The target is a DUF1858 domain-containing protein from Leptolinea.

Target sequence: MAFTLDTMIGTILDDPKAKEIIEQYTPRAYSDPMVGMIRGMTINNVLAMPQAALMGINREKAEKLLAELNSRMG

Starting antibody Fv, numbered sequentially along each chain: VH: QVQLVQSGAEVKKPGASVKVSCKASGYTFKSHLMNWVRQAPGQGLEWMGWIAPLFGVGNYAQKVQGRVTMTADTSTSTAYMDLRSLRSDDTAVYYCARLNDPRYTGYSLALDVWGQGTTVTVSS VL: DIVMTQTPLSLSVTPGQPASISCKSSQSLVTGSGYLKLYWYLQKPGQPPQLLIYEGSNRASGVPDRFSGSGSGTDFTLKISRVEAEDVGIYYCMQNLQHPLTFGQGTKVEIK

The two are predicted to dock like this:
Amino acid sequence: MAFTLDTMIGTILDDPKAKEIIEQYTPRAYSDPMVGMIRGMTINNVLAMPQAALMGINREKAEKLLAELNSRMG
Amino acid sequence: QVQLVQSGAEVKKPGASVKVSCKASGYTFKSHLMNWVRQAPGQGLEWMGWIAPLFGVGNYAQKVQGRVTMTADTSTSTAYMDLRSLRSDDTAVYYCARLNDPRYTGYSLALDVWGQGTTVTVSS
Amino acid sequence: DIVMTQTPLSLSVTPGQPASISCKSSQSLVTGSGYLKLYWYLQKPGQPPQLLIYEGSNRASGVPDRFSGSGSGTDFTLKISRVEAEDVGIYYCMQNLQHPLTFGQGTKVEIK
């Protein structure tokens, strides 16, 4: 099953295979308190927040990450 | 001990509004999403949405989009669900339920603690 | 939306006998690495729902070992090896793979 912009962030982060990949890109994802606070949200929820642009998060970056995860987990 | 205590039963007429409160204790309120789930008489559970207290951002189920506002007051550790333009089919027990954060427990993404429920009756 | 379908909707059980409840999802609840996003809740008469099984097969704290969850893909089962009077209530499966969170219709378990 592929991850989408509507998959819960916690589901992505807790997936053992995804964790291996995400840690290569951004190890802070598992230690950053801010990331812990969004685990119940989707990527679409985060992109809709005013804070997204200040954090350097945008749709293009998110879609690229999901494509990489889905490609490498297949 | 983690506890969610909800406001008392409400009786409303169609077209009115209701605001249900959910006071949390025993955990870091602002760090968990608070979900709202309702149950019509003799029916199953229906997810309505959540409020993220830290960010002040809500996310609502399509069926109630436009009629519901979910808010949180972090100074009182209280979540609120305000449902407007009430209809008879909004008659239900309304529950608040905490989304688990595994940094504090082991049950990733479960609705692990529920309030006692608030009965809202909408009748003409 | 992921549709969750439970069978049976009602179950009448002689005390001490086993019970089995099926939950089927309209799409897989298993991630590419086999991680399950399926949960079971019990709602006893007059009470809010309480967590019973998380992530397919793991019992929540305080849940007796006569309860077991199993399944894969789109087909999930909750079993009670010996039904007791305190097990009466409505059982719901839930998915949290994606929004919206969705529940099965519920299975009412009664003692005969």

All structures and binding effects here are computed rather than measured, and may be mistaken.

The first mutant is VH p.Arg103Lys + VL p.Asn96Val. VH Arg103 hydrogen-bonds to target Pro33's backbone and touches Gly36, while VL Asn96 rests against target Met8. By the model's reckoning, this is a stronger binder than the starting design, and it becomes the incumbent. The lysine has no lasting contact, but the valine's backbone bonds to target Thr11, and VL Leu101 reaches Met8. Greasier surroundings may suit that methionine, though neither edit is isolated here.

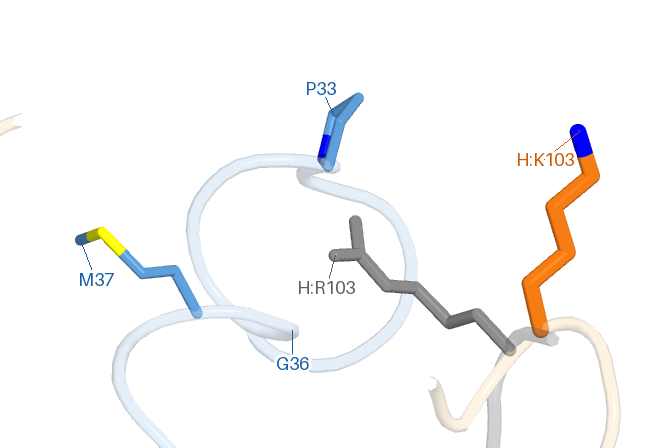
VH p.Arg103Lys near target Pro33, Gly36 and Met37, with the old side chain gray, the new one orange and the target blue. Only one of the repeated predictions is pictured each time, with dashes for its possible hydrogen bonds; the discussion ignores those that don't recur across predictions.

Next comes VH p.Asn59Asp + VH p.Tyr107Pro. The asparagine hydrogen-bonds to target Asn45; the tyrosine has no regular partner. The takeaway: predicted binding holds steady, and the incumbent stays. Aspartate keeps the bond and proline remains unengaged, which probably explains the tie.

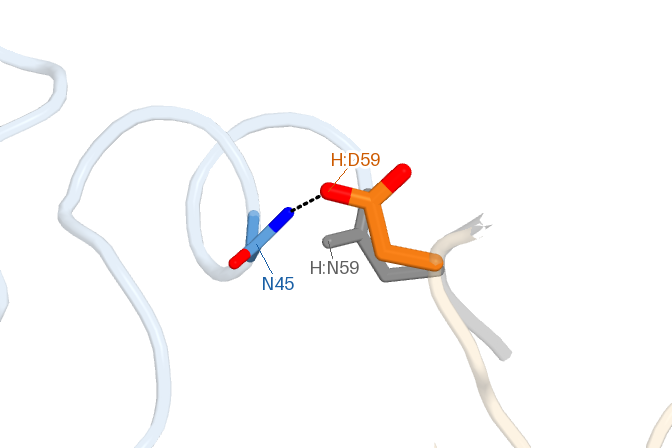
VH p.Asn59Asp beside target Asn45.

VH p.Leu109Asn changes a CDR-H3 leucine nestled among target Met8, Gly10, Thr11 and Arg39. When it is introduced, modelled binding stays level, and the edit is not kept. Asparagine retains only Met8, but VH Ser108 now meets target Gly10, perhaps compensating.

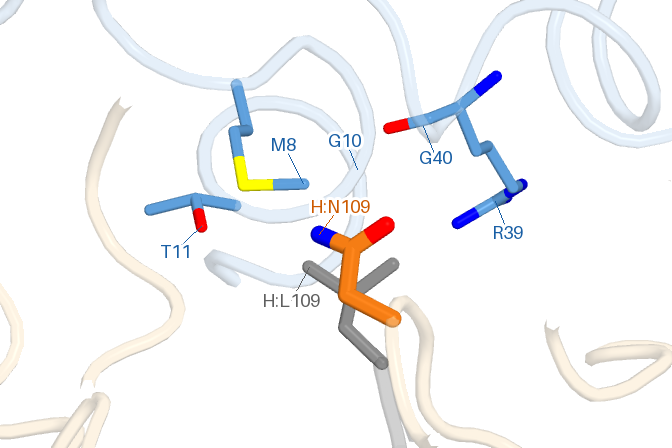
VH p.Leu109Asn among target Met8, Gly10, Thr11 and Arg39.

VH p.Gly58Ala + VH p.Leu109Asn replaces that same leucine along with a glycine that has no stable target contact. The mutant is classed as affinity-neutral in the prediction and set aside. Alanine adds no contact, asparagine again keeps Met8, and VH Ser108 may fill in by touching target Gly10 and making a backbone bond to Asp14.

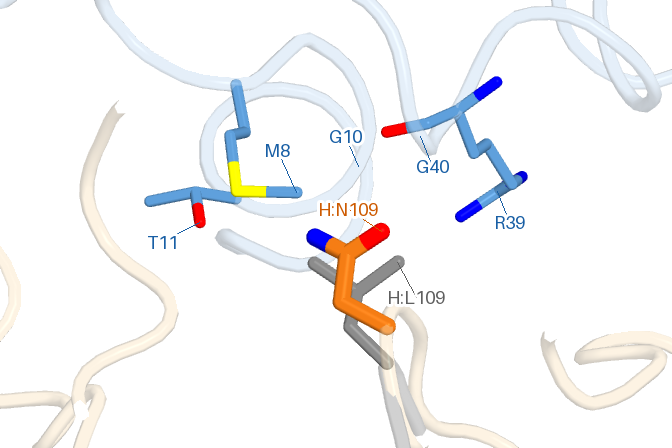
VH p.Leu109Asn with target Met8, Gly10, Thr11 and Arg39.

VL p.Ser33Phe replaces a CDR-L1 serine that touches target Pro16 and hydrogen-bonds to Asp15 and the Lys17 backbone. No effect on affinity is expected, so serine stays. Phenylalanine lies against the same stretch, apparently trading hydrogen bonds for a comparable benefit in buried surface.

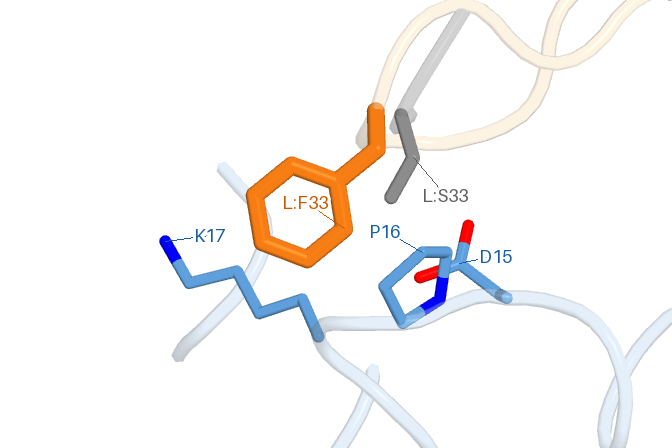
VL p.Ser33Phe beside target Asp15, Pro16 and Lys17.

VH p.Ser31Arg + VH p.Leu109Arg alters a serine grazing target Met37 and the leucine between target Met8 and Arg39. The model rates this a far weaker binder than the incumbent. VH Arg31 only brushes the target, while VH Arg109 keeps Met8 and Gly10 but brings positive charge close to Arg39. Repulsion is a plausible cause, especially as VH Pro102 also loses hold of that target arginine.

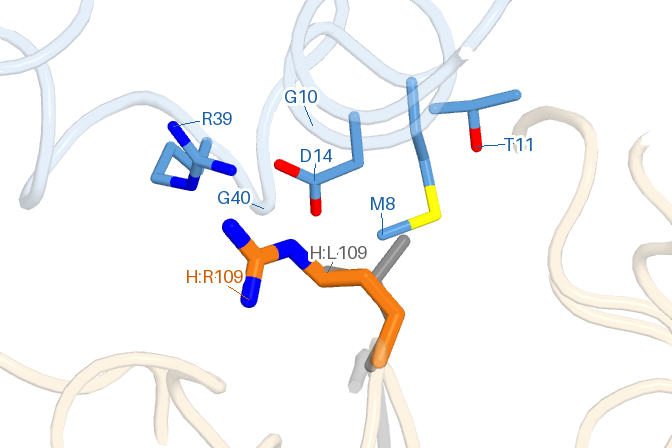
VH p.Leu109Arg near target Met8, Gly10, Asp14 and Arg39.

In VH p.Val57Arg + VL p.Thr31Ser, the outgoing valine touches target Met49 and the threonine hydrogen-bonds to target Asp15. The upshot: computed binding is about the same, and neither edit is adopted. Arginine keeps Met49 and bonds to target Ala48's backbone, and VL Gly32 gains a backbone bond with target Met1. These gains may offset the serine's merely glancing contacts.

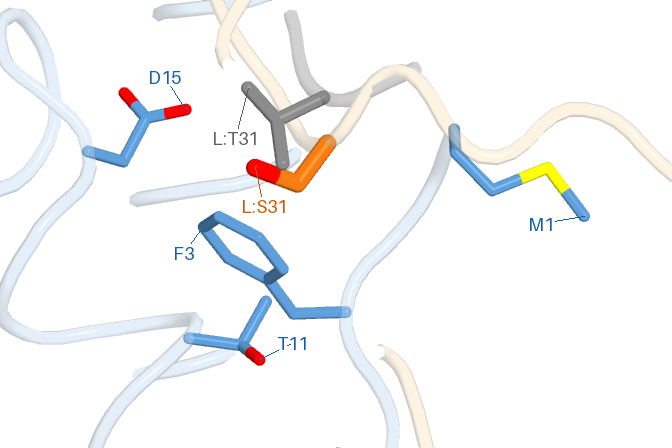
VL p.Thr31Ser near target Met1, Phe3, Thr11 and Asp15.

VH p.Leu33Arg + VL p.Lys37Tyr replaces a leucine lying on target Gly40 and Met41, and a lysine that touches target Thr11 and salt-bridges Asp14. With both introduced, predicted binding declines sharply. The model cannot place this mutant reliably, so its contacts are unknown. Burying a charge or removing the salt bridge could each be responsible.

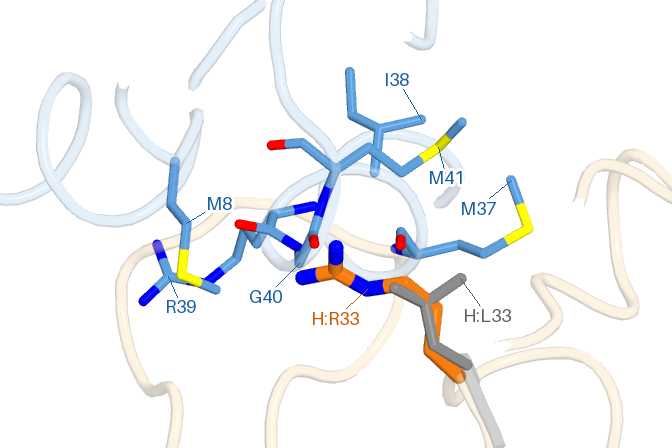
VH p.Leu33Arg, overlaid on the incumbent's pose, near target Gly40 and Met41.

VL p.His99Tyr + VL p.Leu101Ile changes CDR-L3, where both old residues touch target Met8. The histidine also meets target Met41 and Thr42, and hydrogen-bonds to Asn45 and the Gly40 backbone. The predicted classification is affinity-enhancing, making this the incumbent. Tyrosine covers Met8, Gly40 and Thr42 and preserves the Gly40 bond, while isoleucine only skims Met8. Some hydrogen bonds vanish, but backbone bonds appear from VH Ser31 to target Met37 and VL Gly32 to target Met1. Together the edits may seat the Fv better.

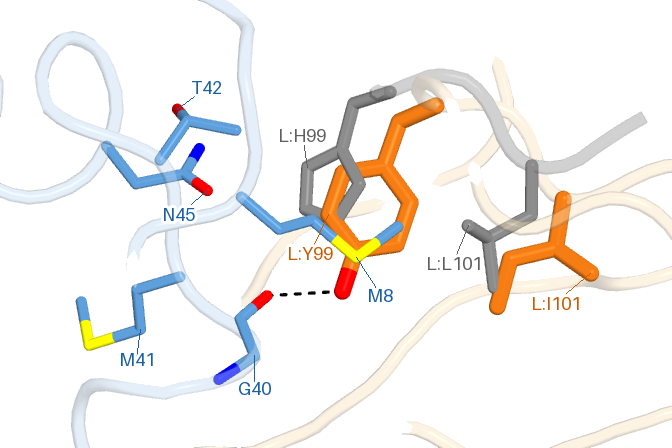
VL p.His99Tyr + VL p.Leu101Ile around target Met8, Gly40, Met41, Thr42 and Asn45.

VH p.Lys103Arg + VH p.Leu109Asn swaps an unengaged lysine and the leucine now resting on target Met8 and Thr11. The expected effect on affinity is strongly detrimental. Arginine bonds to the backbones of target Asp32 and Pro33, but asparagine scarcely reaches its neighbours. Lost hydrophobic contact looks the likelier cause.

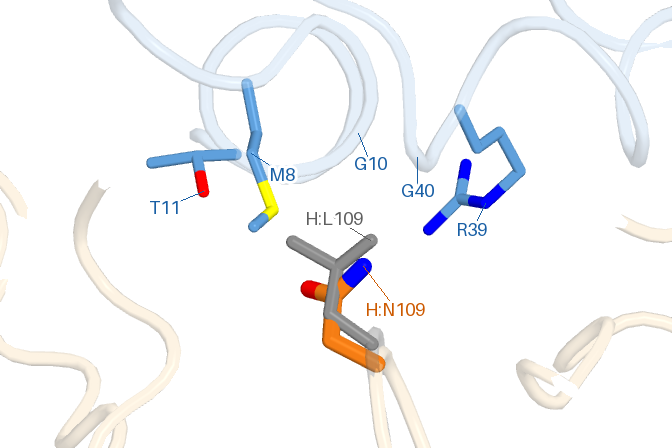
VH p.Leu109Asn facing target Met8, Thr11 and Arg39.

VH p.Phe55Ile + VL p.Thr31Phe replaces a ring set among target Met37, Ile38, Met41 and Met49, and a threonine bonded to target Met1's backbone. By the model's estimate, this binds far more weakly than the incumbent. Isoleucine misses Ile38. The new phenylalanine touches target Met1, Ala2, Phe3 and Thr7, but VL Gly32 loses its Met1 bond. An underfilled hydrophobic patch and a crowded N-terminus could both contribute.

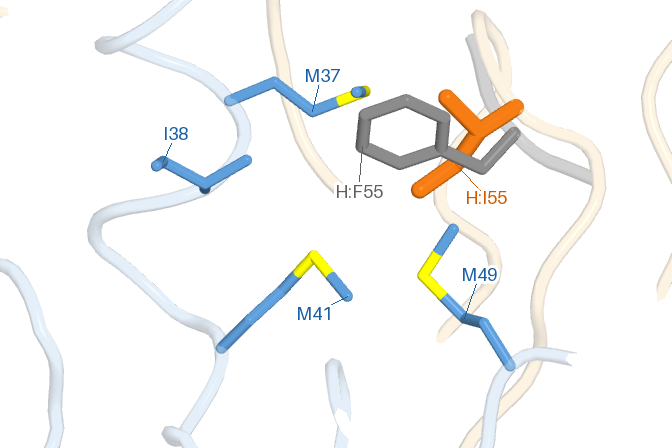
VH p.Phe55Ile among target Met37, Ile38, Met41 and Met49.

In VH p.Ser108Glu + VL p.Val96Thr, the original serine hydrogen-bonds to target Asp14 and the valine contacts target Met8. Here's the takeaway: predicted binding deteriorates. Glutamate salt-bridges target Arg39 but sits near the negative Asp14, and threonine hardly meets Met8. Repulsion and looser contact may outweigh the bridge.

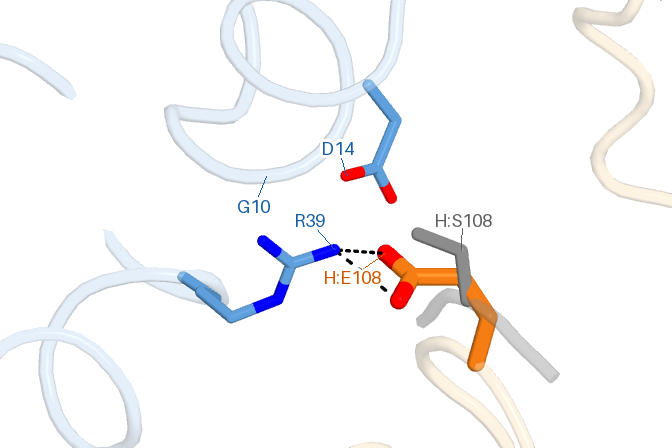
VH p.Ser108Glu near target Gly10, Asp14 and Arg39.

VH p.Lys103Arg, on its own, reverts the unengaged lysine. When it enters the incumbent, modelled binding holds steady, so lysine stays. Arginine's contact with target Pro33 seems to count for little. That hints that VL p.Asn96Val drove the first gain, although the background has since changed.

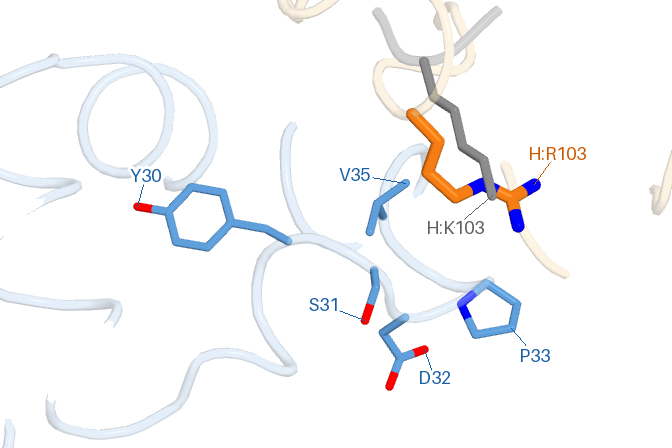
VH p.Lys103Arg near target Asp32, Pro33 and Val35.

VH p.Leu109Asn now returns alone, replacing the leucine against target Met8 and Thr11. The model classifies it as strongly affinity-reducing. Asparagine just grazes Met8, and backbone bonds to target Met37, Met1 and Asp15 disappear, although VH Asp101 gains a salt bridge with target Arg39. This edit was neutral before VL p.His99Tyr + VL p.Leu101Ile, so the newer interface seems to depend more on the leucine.

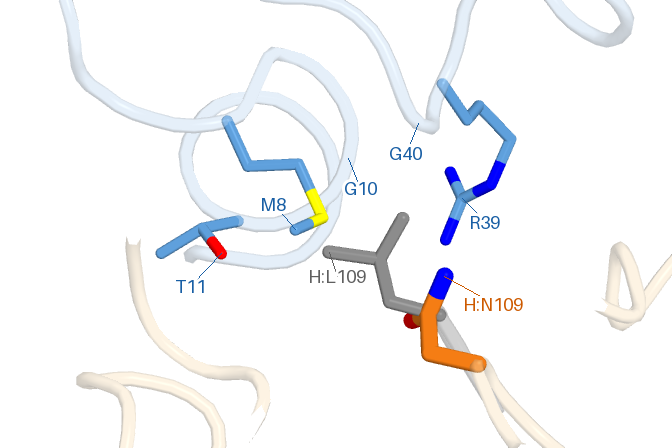
VH p.Leu109Asn beside target Met8, Gly10, Thr11 and Arg39.

VH p.Phe55Ile + VL p.Tyr99Glu changes the ring on the target's methionine-rich patch and the tyrosine over target Met8, Gly40 and Thr42. The computed effect on affinity is detrimental. Isoleucine retains only target Met49; glutamate gains a backbone bond with target Asp6 but loses Gly40. The missing aromatic contacts probably outweigh gains elsewhere, including a salt bridge from VL Lys37 to target Asp14.

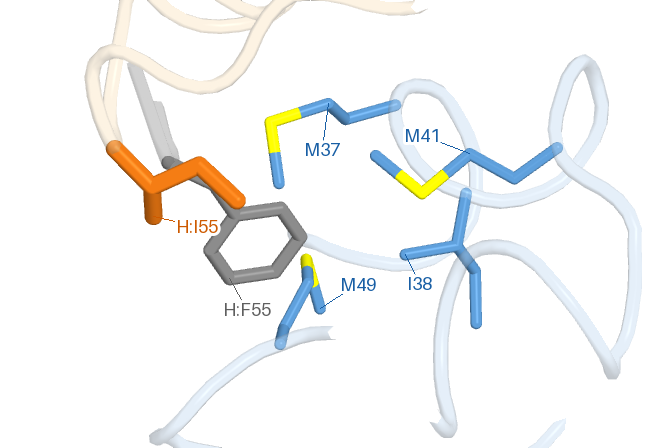
VH p.Phe55Ile facing target Met37, Ile38, Met41 and Met49.

VL p.Leu97Pro + VL p.Tyr99Phe alters a leucine skimming target Met8 and the tyrosine bonded to target Gly40. The model reckons this a weaker binder than the incumbent. Proline touches target Met1 and makes a backbone bond with Met8. Phenylalanine keeps target Thr42 and gains a backbone bond with Asp6, but leaves Gly40 and Met8. The missing hydroxyl may matter, though proline could also reshape the loop.

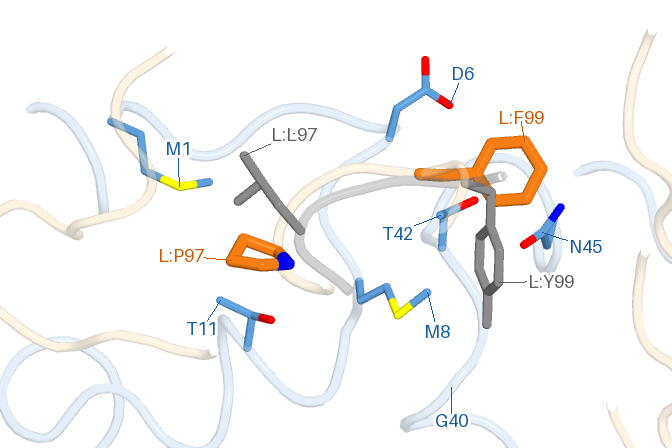
VL p.Leu97Pro + VL p.Tyr99Phe near target Met1, Asp6, Met8, Gly40 and Thr42.

VL p.Glu55Tyr replaces a CDR-L2 glutamate with no persistent target contact. The upshot: predicted binding improves, and the edit is kept. Tyrosine is equally unengaged, so direct contacts don't explain the gain. CDR-L1, however, picks up target Phe3 and hydrogen bonds to Asp15 and the Lys17 backbone. Removing a negative charge that earlier sat near target Asp14 may help that loop settle.

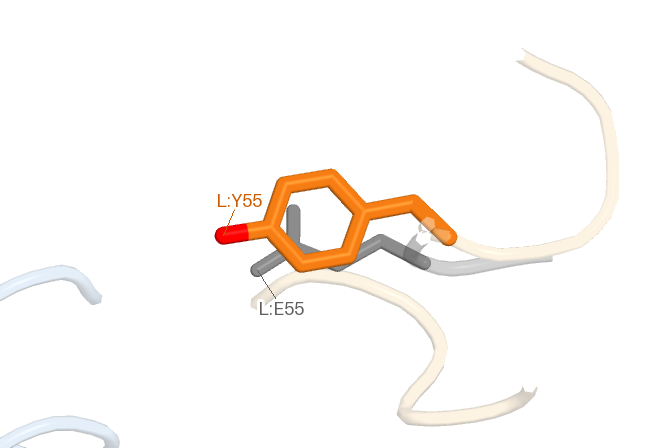
VL p.Glu55Tyr, with no target residue close enough to draw.

This mutant is the overall best, predicted to bind far better than the start. It carries VH p.Arg103Lys + VL p.Glu55Tyr + VL p.Asn96Val + VL p.His99Tyr + VL p.Leu101Ile.

Final sequence: VH: QVQLVQSGAEVKKPGASVKVSCKASGYTFKSHLMNWVRQAPGQGLEWMGWIAPLFGVGNYAQKVQGRVTMTADTSTSTAYMDLRSLRSDDTAVYYCARLNDPKYTGYSLALDVWGQGTTVTVSS VL: DIVMTQTPLSLSVTPGQPASISCKSSQSLVTGSGYLKLYWYLQKPGQPPQLLIYYGSNRASGVPDRFSGSGSGTDFTLKISRVEAEDVGIYYCMQVLQYPITFGQGTKVEIK

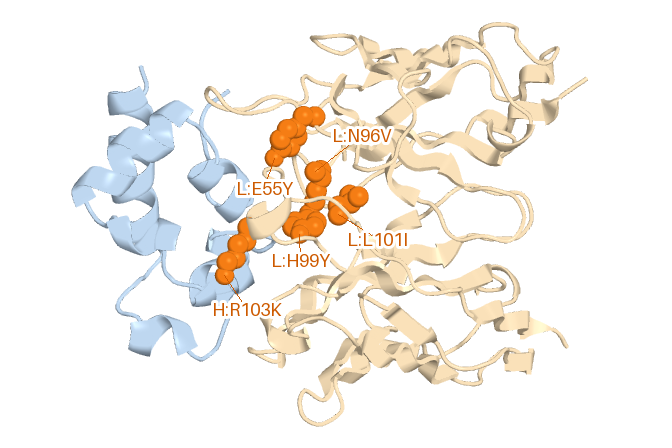
The final complex, with the target pale blue, the binder pale orange and changed side chains as orange spheres.

The predictions favor hydrophobic cover for this target's methionines: VH Leu33, Trp50, Leu54 and Phe55 over the patch around target Met37, Met41 and Met49, and VH Leu109, VL Val96 and VL Tyr99 around target Met8, with the tyrosine also bonding to Gly40. Among these, only VH Leu109 has its value shown by a lone edit, and only in the later background. Near target Asp14 and Asp15, they favor a small hydrogen-bonding residue at VH 108 and tyrosine over glutamate at VL 55, while VL 33 accepts serine or phenylalanine.

On the less certain evidence of paired edits, the predictions discourage arginine at VH 33 or 109, glutamate at VH 108, a bulky ring at VL 31, and giving up VH Phe55, VL Lys37 or VL Tyr99.